A site built to hold charged molecules poses a mixed chemical problem for a protein binder. On bacterial gluconokinase, a glycine-rich loop and several charged side chains lie among patches of nonpolar surface, so a partner has to cover greasy areas while compensating polar groups for the water they lose.

The target sequence was: MAAPLPPLLVVMGVSGSGKSTVGAALAQRLGVPFADADDFHPPANIAKMTAGYALDDDDRHPWLEAIGEWLEEHAPRGGVISCSALKRSYRDQLRDHAPSISLVHLHGSREVIARRQSSRPGHFMPTSLLDSQFATLEPLGADEHGLVIDVDQEVDAIVDEYVARTTVRLSIVPPLNTAQES

The starting design, a helical minibinder of 74 residues, was: MDYRDEIREGIDRRAEQMRQVFRRLEDMDDEKAQRIFERFLVMLAGDFTDEEFRLFRERLENNPLYYRFFGEEQ

Backbone model:
Amino acid sequence: MAAPLPPLLVVMGVSGSGKSTVGAALAQRLGVPFADADDFHPPANIAKMTAGYALDDDDRHPWLEAIGEWLEEHAPRGGVISCSALKRSYRDQLRDHAPSISLVHLHGSREVIARRQSSRPGHFMPTSLLDSQFATLEPLGADEHGLVIDVDQEVDAIVDEYVARTTVRLSIVPPLNTAQES
Amino acid sequence: MDYRDEIREGIDRRAEQMRQVFRRLEDMDDEKAQRIFERFLVMLAGDFTDEEFRLFRERLENNPLYYRFFGEEQ
């Protein structure tokens, strides 16, 4: 029987869900590397933004390819990457690179997420950004490997919940007549 | 290992990226530069908590271009 694969996680959710903090804490608990998808923008996307243009899904494709390559590289030993991954098609692109990924959706209501960002001046992080992200968000499909965890709890509690829900509970099997020696 | 150190290192990386953005925008007119800056702010800092965002701004406030883009400190 092959050894189980080490965890390979994509921590997803809207802006303000704490993806990077929870992702780093999960990576620490699991003993695997952490990366942040927002560090993976290709130079062409940076150049397009510097020229004053917004990015679209064609621009996101090479960004998602770079993230997928990271996931593929880390599949043998595990890893955690924080990535909004709001659309199913984005998650499918990542899964094409690394079929063993599991999604961790940090979910909160719009009101909970807004409170987590309430001290910022509105012109830097307008509420219309959050509305746009919730409008874009496609929840995990029933056929997608992953789980949804409520964002409205402490980071350590989120990590504990992940571990509890991914640990297989074993029946206690008495060692009645197991013939290991003979 | 303390994951909080990992997060602080991430904030430092994003502040350095934003300093590079400031340099790219330095010679643009204010209106165009502000629009571009705001797009980069969303990309680099959009997922920060309020405390992380405060630390991010703190790393930038000594930059000569800080007040051009973030405005007056209150």
């Amino acid at each position: 029987m092959a050894a189980p694969l080490p965890p390979l996680l994509v921590v997803m959710g809207v802006s303000g869900s704490g993806k990077s903090t929870v992702g780093a804490a999960l990576a620490q608990r699991l003993g695997v590397p952490f990366a942040d998808a927002d560090d993976f923008h290709p130079p062409a996307n940076i150049a397009k933004m510097t020229a004053g243009y917004a990015l679209d899904d064609d621009d996101r494709h090479p960004w998602l390819e770079a993230i997928g390559e990271w996931l593929e590289e880390h599949a043998p030993r595990g890893g955690v990457i924080s990535c909004s991954a709001l659309k199913r098609s984005y998650r499918d692109q990542l899964r094409d690179h690394a079929p063993s990924i599991s999604l961790v959706h940090l979910h909160g209501s719009r009101e909970v997420i807004a409170r987590r960002q309430s001290s910022r001046p509105g012109h830097f992080m307008p509420t219309s950004l959050l509305d746009s992200q919730f409008a874009t968000l496609e929840p995990l499909g029933a056929d997608e490997h992953g789980l949804v965890i409520d964002v409205d709890q402490e980071v350590d509690a989120i990590v504990d919940e992940y571990v509890a829900r991914t640990t297989v509970r074993l029946s206690i099997v008495p060692p009645l007549n197991t013939a290991q020696e003979s | 290992m303390d994951y909080r150190d990992e997060i602080r290192e991430g904030i430092d990386r994003r502040a350095e990226q934003m300093r590079q953005v400031f340099r790219r925008l330095e010679d643009m007119d204010d209106e165009k530069a502000q629009r571009i800056f705001e797009r980069f702010l969303v990309m680099l800092a959009g997922d920060f908590t309020d405390e992380e965002f405060r630390l991010f701004r703190e790393r930038l406030e000594n930059n000569p271009l800080y007040y051009r883009f973030f405005g007056e400190e209150q």

All structures and effects on binding here were computed rather than measured, with each verdict resting on how a structure prediction model rated the interface.

The binder's first helix lay along target Ser20 to Gln28 and reached an acidic patch at target Asp36, Asp38 and Asp39. Its second helix ran between target Met49 and Phe124, the following loop met the glycine-rich loop around target Gly16, and its third helix faced target Arg120. Each candidate was made from, and compared with, the current lead, initially this design. Residues below belong to the binder unless assigned to the target.

R14Q/I36Y was expected to reduce affinity sharply. Arg14 had formed salt bridges with target Asp36 and Asp39, and Ile36 had rested on target Thr50 and Gly52. The binder now adopted another pose, with Gln14 grazing target Leu129 and Tyr36 lacking a stable partner. The bulky tyrosine may not have fitted where isoleucine did, although neither mutation was tested alone.

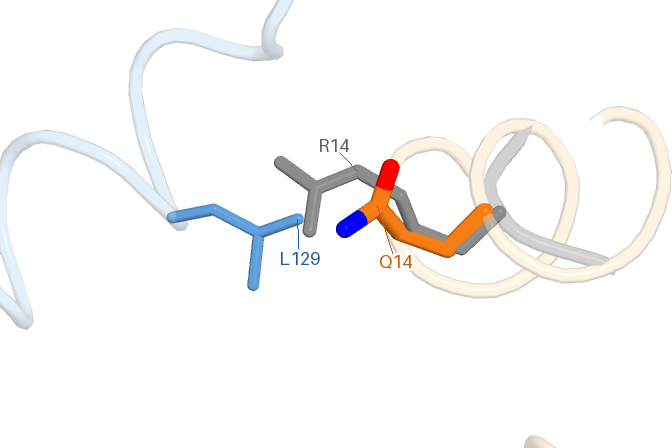
R14Q near target Leu129, with the earlier binder laid onto the new pose; close-ups show old side chains in gray, new ones in orange and target residues in blue. Dashes in these pictures mark polar contacts in a single prediction; the text counts only contacts that most of the models share.

Y3M/E6D also brought a large predicted loss of affinity. Tyr3 had covered target Ala24, Ala25 and Gln28, while Glu6 lay against target Ala24 and Phe34. The candidate could not be placed reliably, so it remained only an inference that losing the ring and shortening the acid had loosened the first helix.

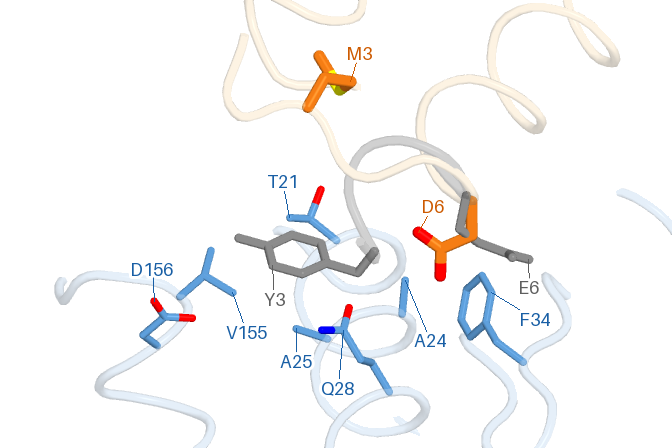
Y3M/E6D laid onto the earlier pose, near target Ala24, Ala25, Gln28 and Phe34.

With R13Y/F40M, affinity was expected to fall steeply. Tyr13 still touched target Asp39 but could not reproduce arginine's salt bridge. Phe40 had spanned target Ile46, Met49 and Thr50, whereas Met40 reached only Met49 of these. A slender, flexible chain was probably a poor substitute for a broad ring, and the lost charge pair may have added to the cost.

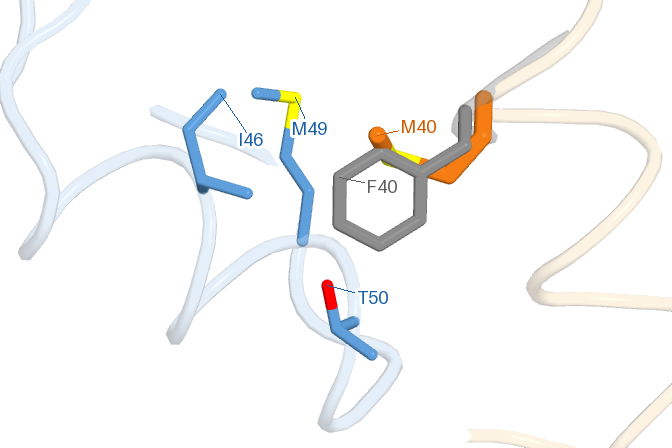
F40M beside target Ile46, Met49 and Thr50.

The candidate Y3E/D50Q was predicted to bind far more weakly. Asp50 had made a salt bridge with target Arg120 and hydrogen bonds to target Ser119. In a changed pose, Gln50 bonded to the backbone of target Ala54 instead, and Glu3 held nothing consistently. Removing either the aromatic ring or the well-placed acid could have unseated the binder.

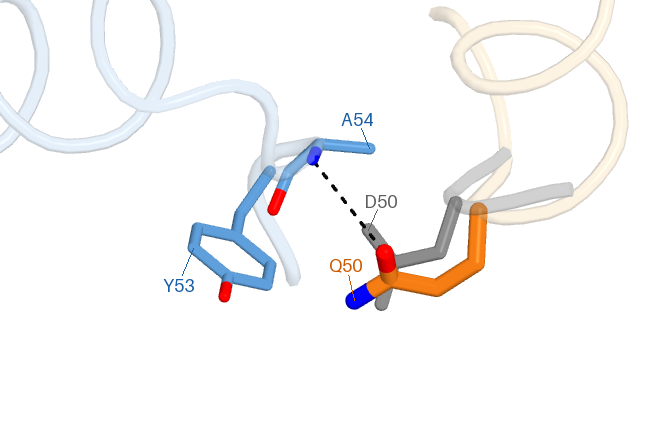
D50Q near target Tyr53 and Ala54, with the earlier binder laid onto the new pose.

A large reduction in affinity was likewise expected from M1E/M43I. Met1 had only brushed target Gln28, but Met43 had nestled among target His41, Ile46 and Met49. No dependable pose emerged. Position 43 seemed the likelier cause, since isoleucine branches near the backbone and lacks methionine's reach.

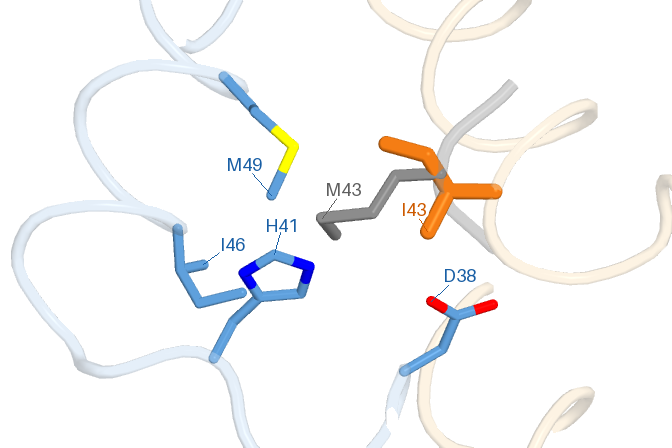
M43I among target Asp38, His41, Ile46 and Met49.

R24L/R57M was expected to reduce affinity. Leu24 lay against target Thr50 as arginine had, and Met57 gave a previously unengaged position a contact with target Pro121. However, Phe37 left target Phe124, and the backbones of Gly46 and Thr49 lost their hydrogen bonds to target Ser15 and Arg120, respectively. These indirect losses may have outweighed the new packing.

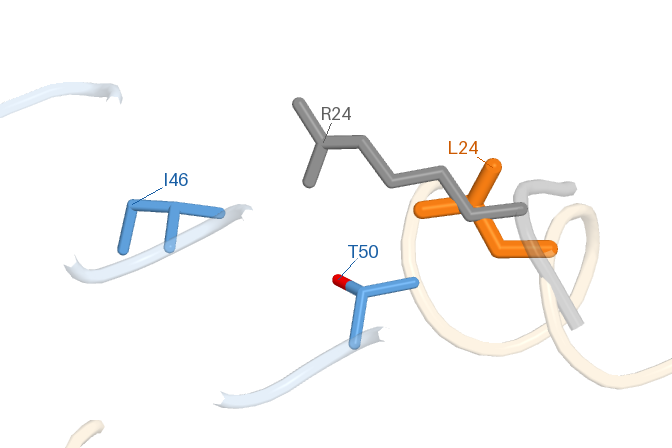
R24L beside target Ile46 and Thr50.

K32E/L44Y was expected to enhance affinity, and it became the current lead. Glu32 gave up lysine's faint contact with target Ala51, while Tyr44 just reached target Ile46, where leucine had no lasting contact. Elsewhere, Gly46 gained a backbone hydrogen bond with target Gly16 and Arg13 settled against target Asp39, though Ile7, Arg14 and Phe37 lost some packing. The mutated side chains explained little directly, so a subtle reseating may have been responsible.

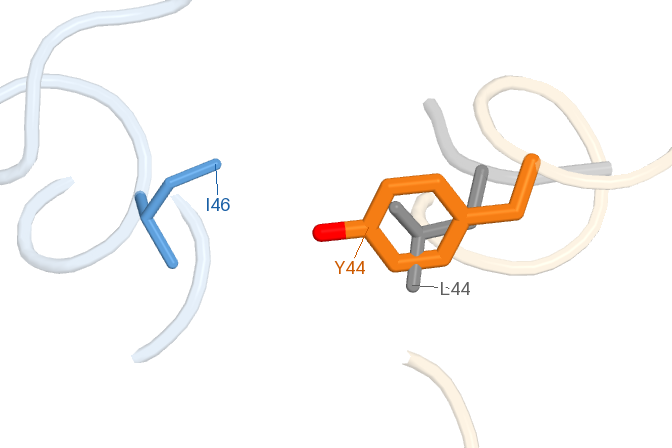
L44Y next to target Ile46.

Adding R13A/I36V to this new lead lowered the expected affinity. Alanine abandoned the salt bridge and packing with target Asp39, and valine kept target Thr50 but no longer reached target Gly52. Both mutations shortened an interface side chain, and either could have accounted for the decline.

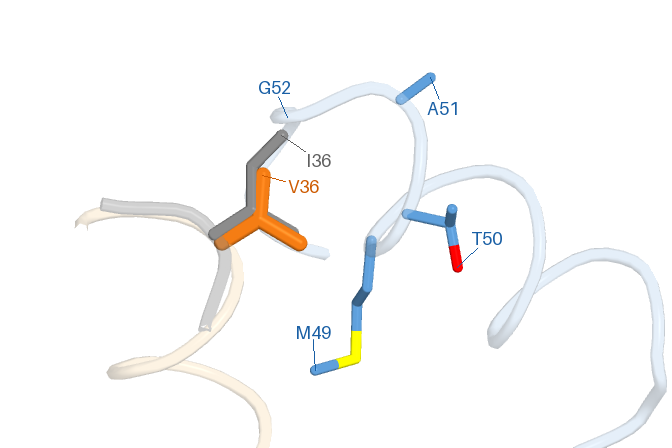
I36V beside target Met49, Thr50, Ala51 and Gly52.

For I7L/R39W, the prediction was reduced affinity. Leu7 preserved isoleucine's contacts with target Thr21 and Ala24. Trp39 spread across target Gly52, Tyr53 and Ala54 but lost arginine's hydrogen bond to the backbone of that glycine. An exposed backbone carbonyl may have been better served by a flexible donor than by a large ring, though a cost from Leu7 could not be excluded.

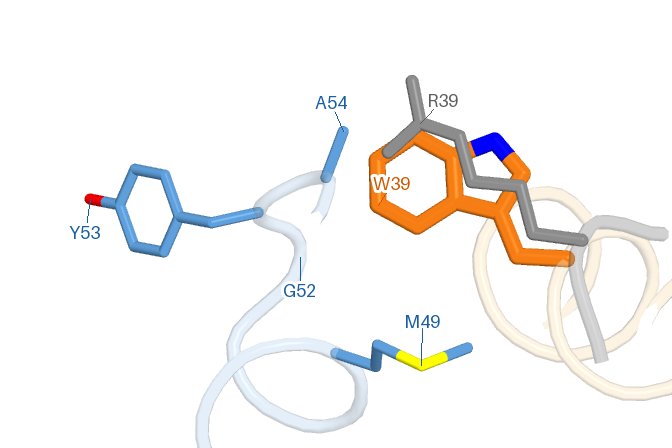
R39W alongside target Gly52, Tyr53 and Ala54.

D2N/F70Q was expected to weaken binding. Position 2 skimmed target Gln28 before and after. The clearer change was in the fourth helix, where Phe70 had leaned on target Phe124 and Gln70 merely grazed target His123. Loss of this aromatic pairing was the more plausible explanation.

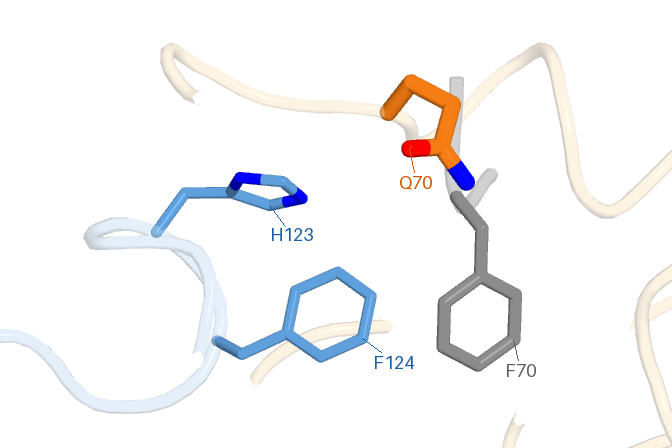
F70Q near target His123 and Phe124.

M1L/F53W left predicted affinity essentially unchanged and was not kept. Leu1 stayed at the fringe of target Gln28, and Trp53 lay against target Arg120 and Phe124 just as phenylalanine had. Although Phe37 regained target Phe124, the larger ring appeared to be tolerated without adding much.

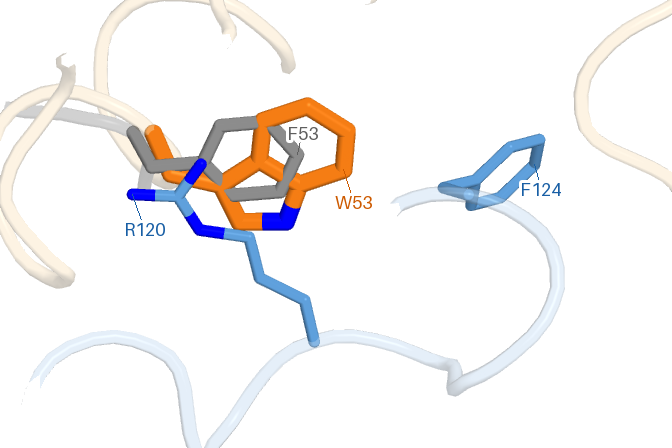
F53W with target Arg120 and Phe124.

Enhanced affinity was expected from M1Q/G10L, which took over as the current lead. Gln1 remained marginal at target Gln28, but Leu10 reached target Asp36, where glycine had offered no side chain. Ile7 and Arg14 recovered their packing on target Ser20 and Asp38, respectively, while Arg13 lost its packing on target Asp39. Leucine plausibly filled a gap and steadied the helix, since it favors helical structure much more than glycine does, but its effect was not isolated.

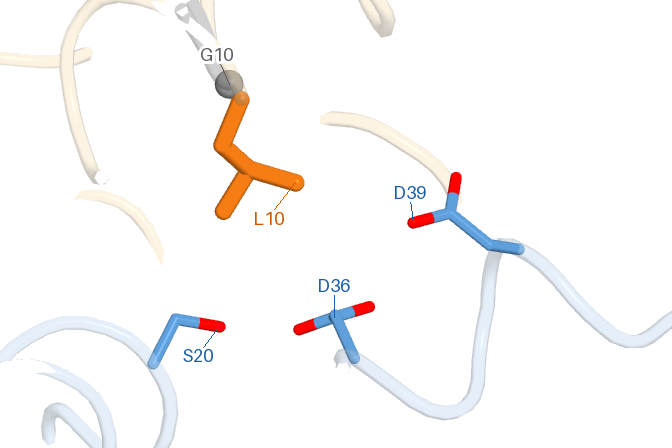
G10L near target Ser20, Asp36 and Asp39.

I7M/F37H made no appreciable difference to expected affinity, so the lead stood. Met7 covered target Ser20, Thr21 and Ala24 as isoleucine had, suggesting some latitude in nonpolar shape there. Neither phenylalanine nor histidine at position 37 engaged the target consistently.

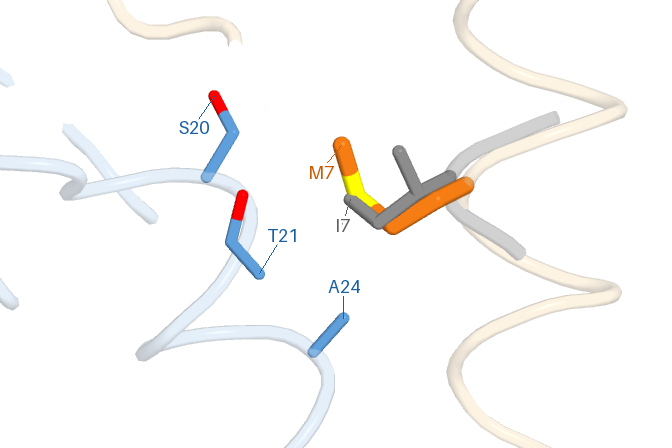
I7M against target Ser20, Thr21 and Ala24.

The candidate R14M/M28K was predicted to bind about as well as the current lead and was set aside. Met14 exchanged arginine's salt bridges for packing on target Asp38 and Asp39. Lys28 sat more fully on target Thr50 than methionine had, while Glu6 lost its packing. Exposed salt bridges often yield little net energy because water competes for both charges, which may have applied here.

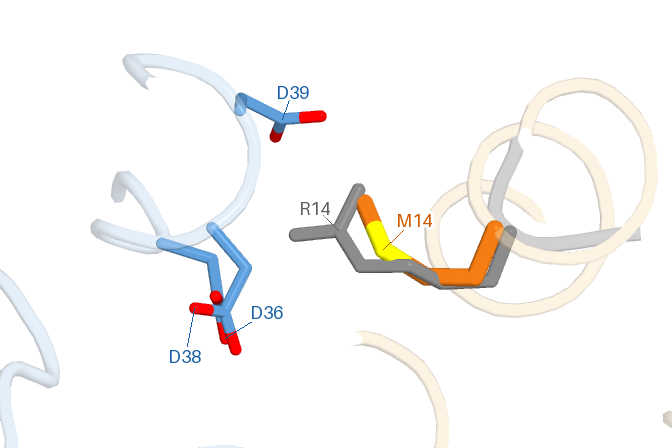
R14M facing target Asp36, Asp38 and Asp39.

D5E/R14M was also neutral for predicted affinity and was not carried forward. Position 5 had no stable contact with either acid. Met14 again rested on target Asp38 and Asp39, and Met28 settled against target Thr50. The same result with a different companion mutation strengthened the inference that this lead did not need a charge at position 14.

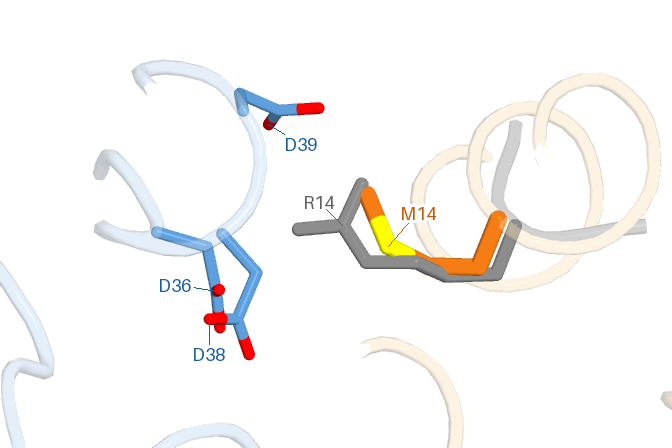
R14M, here paired with D5E, beside target Asp36, Asp38 and Asp39.

Expected affinity held steady with E6T/F37H, leaving the lead in place. Thr6 maintained glutamate's contacts with target Ala24 and Phe34, and position 37 remained unengaged. Position 6 therefore seemed to contribute through packing more than charge.

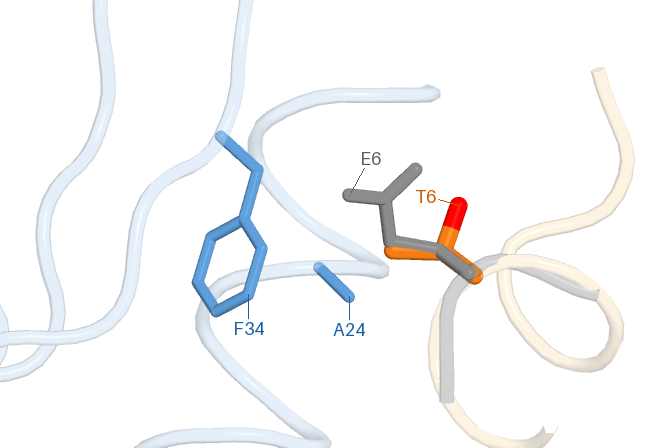
E6T beside target Ala24 and Phe34.

D47G/E73Y was expected to reduce affinity. Asp47 had hydrogen-bonded to the target backbone from Gly16 through Ser20 and formed a salt bridge with target Lys19. Gly47 offered only a backbone hydrogen bond to target Ser20. Such loops cradle phosphate with their amide groups, and the carboxylate probably served as a stand-in. Tyr73 reached target Pro121, Gly122 and His123 from a previously free position, but this apparently did not compensate.

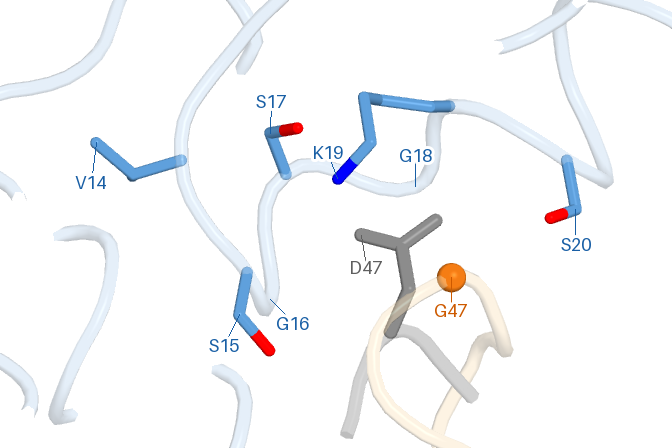
D47G at the target loop from Val14 to Ser20, including Lys19.

With F40Q/Y44L, predicted affinity dropped. Gln40 hydrogen-bonded to the backbone of target Met49 and still touched target Thr50, but phenylalanine's packing on target Ile46 and Met49 was gone. Restoring Leu44 removed tyrosine's light contacts with target Asp38 and Ile46. A polar amide probably suited this nonpolar patch less well, though the reversion may have shared the blame.

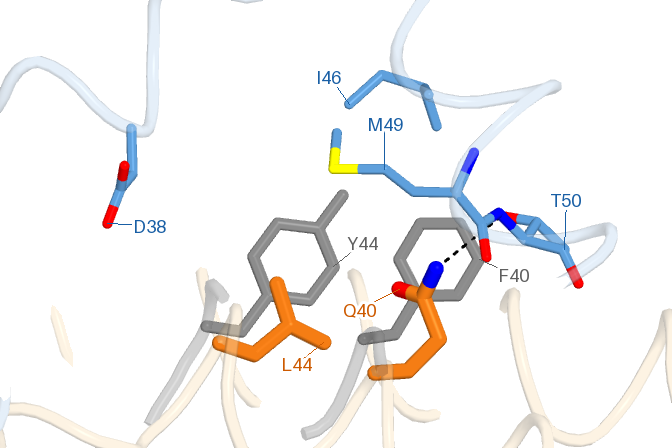
F40Q/Y44L near target Asp38, Ile46, Met49 and Thr50.

The best design overall carried M1Q/G10L/K32E/L44Y. Its interface was modelled with confidence, and it was expected to bind more tightly than the starting design.

Its sequence was: QDYRDEIRELIDRRAEQMRQVFRRLEDMDDEEAQRIFERFLVMYAGDFTDEEFRLFRERLENNPLYYRFFGEEQ

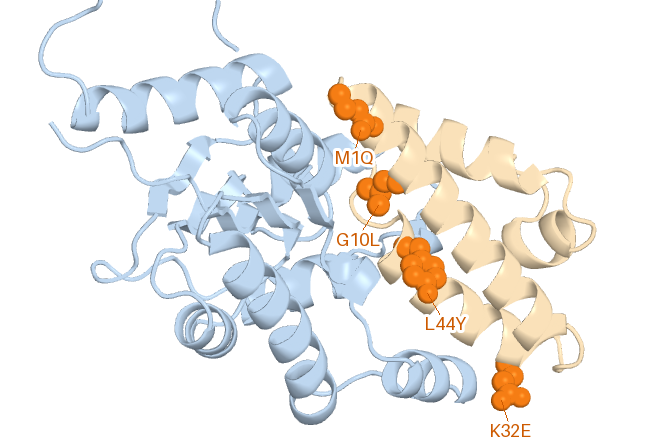
The whole final complex, with the target in pale blue, the binder in pale orange and the side chains of M1Q/G10L/K32E/L44Y as orange spheres.

Because mutations came in pairs, the lessons for single positions remained inferences. The predictions favored acids where the target presented donors and positive charge: Asp47 in the glycine-rich loop by target Lys19, and Asp50 at target Ser119 and Arg120. They also favored Arg13 opposite target Asp39 and a donor such as Arg39 for the backbone of target Gly52. Around these polar anchors they preferred well-fitted nonpolar groups, with Tyr3 over target Ala24 and Ala25, Ile36 on target Thr50, Phe40 and flexible Met43 around target Met49, and aromatic rings at positions 53 and 70 near target Phe124. Leu10 with Gln1, and Tyr44 with Glu32, were favored as pairs.

Positions 6, 7, 14 and 37 accepted some substitutions at no predicted cost. The changes to avoid were removing the anchoring acids or Arg13, replacing interface rings with slender or polar chains, introducing branching at position 43, and trading established hydrogen bonds for extra contact at the rim.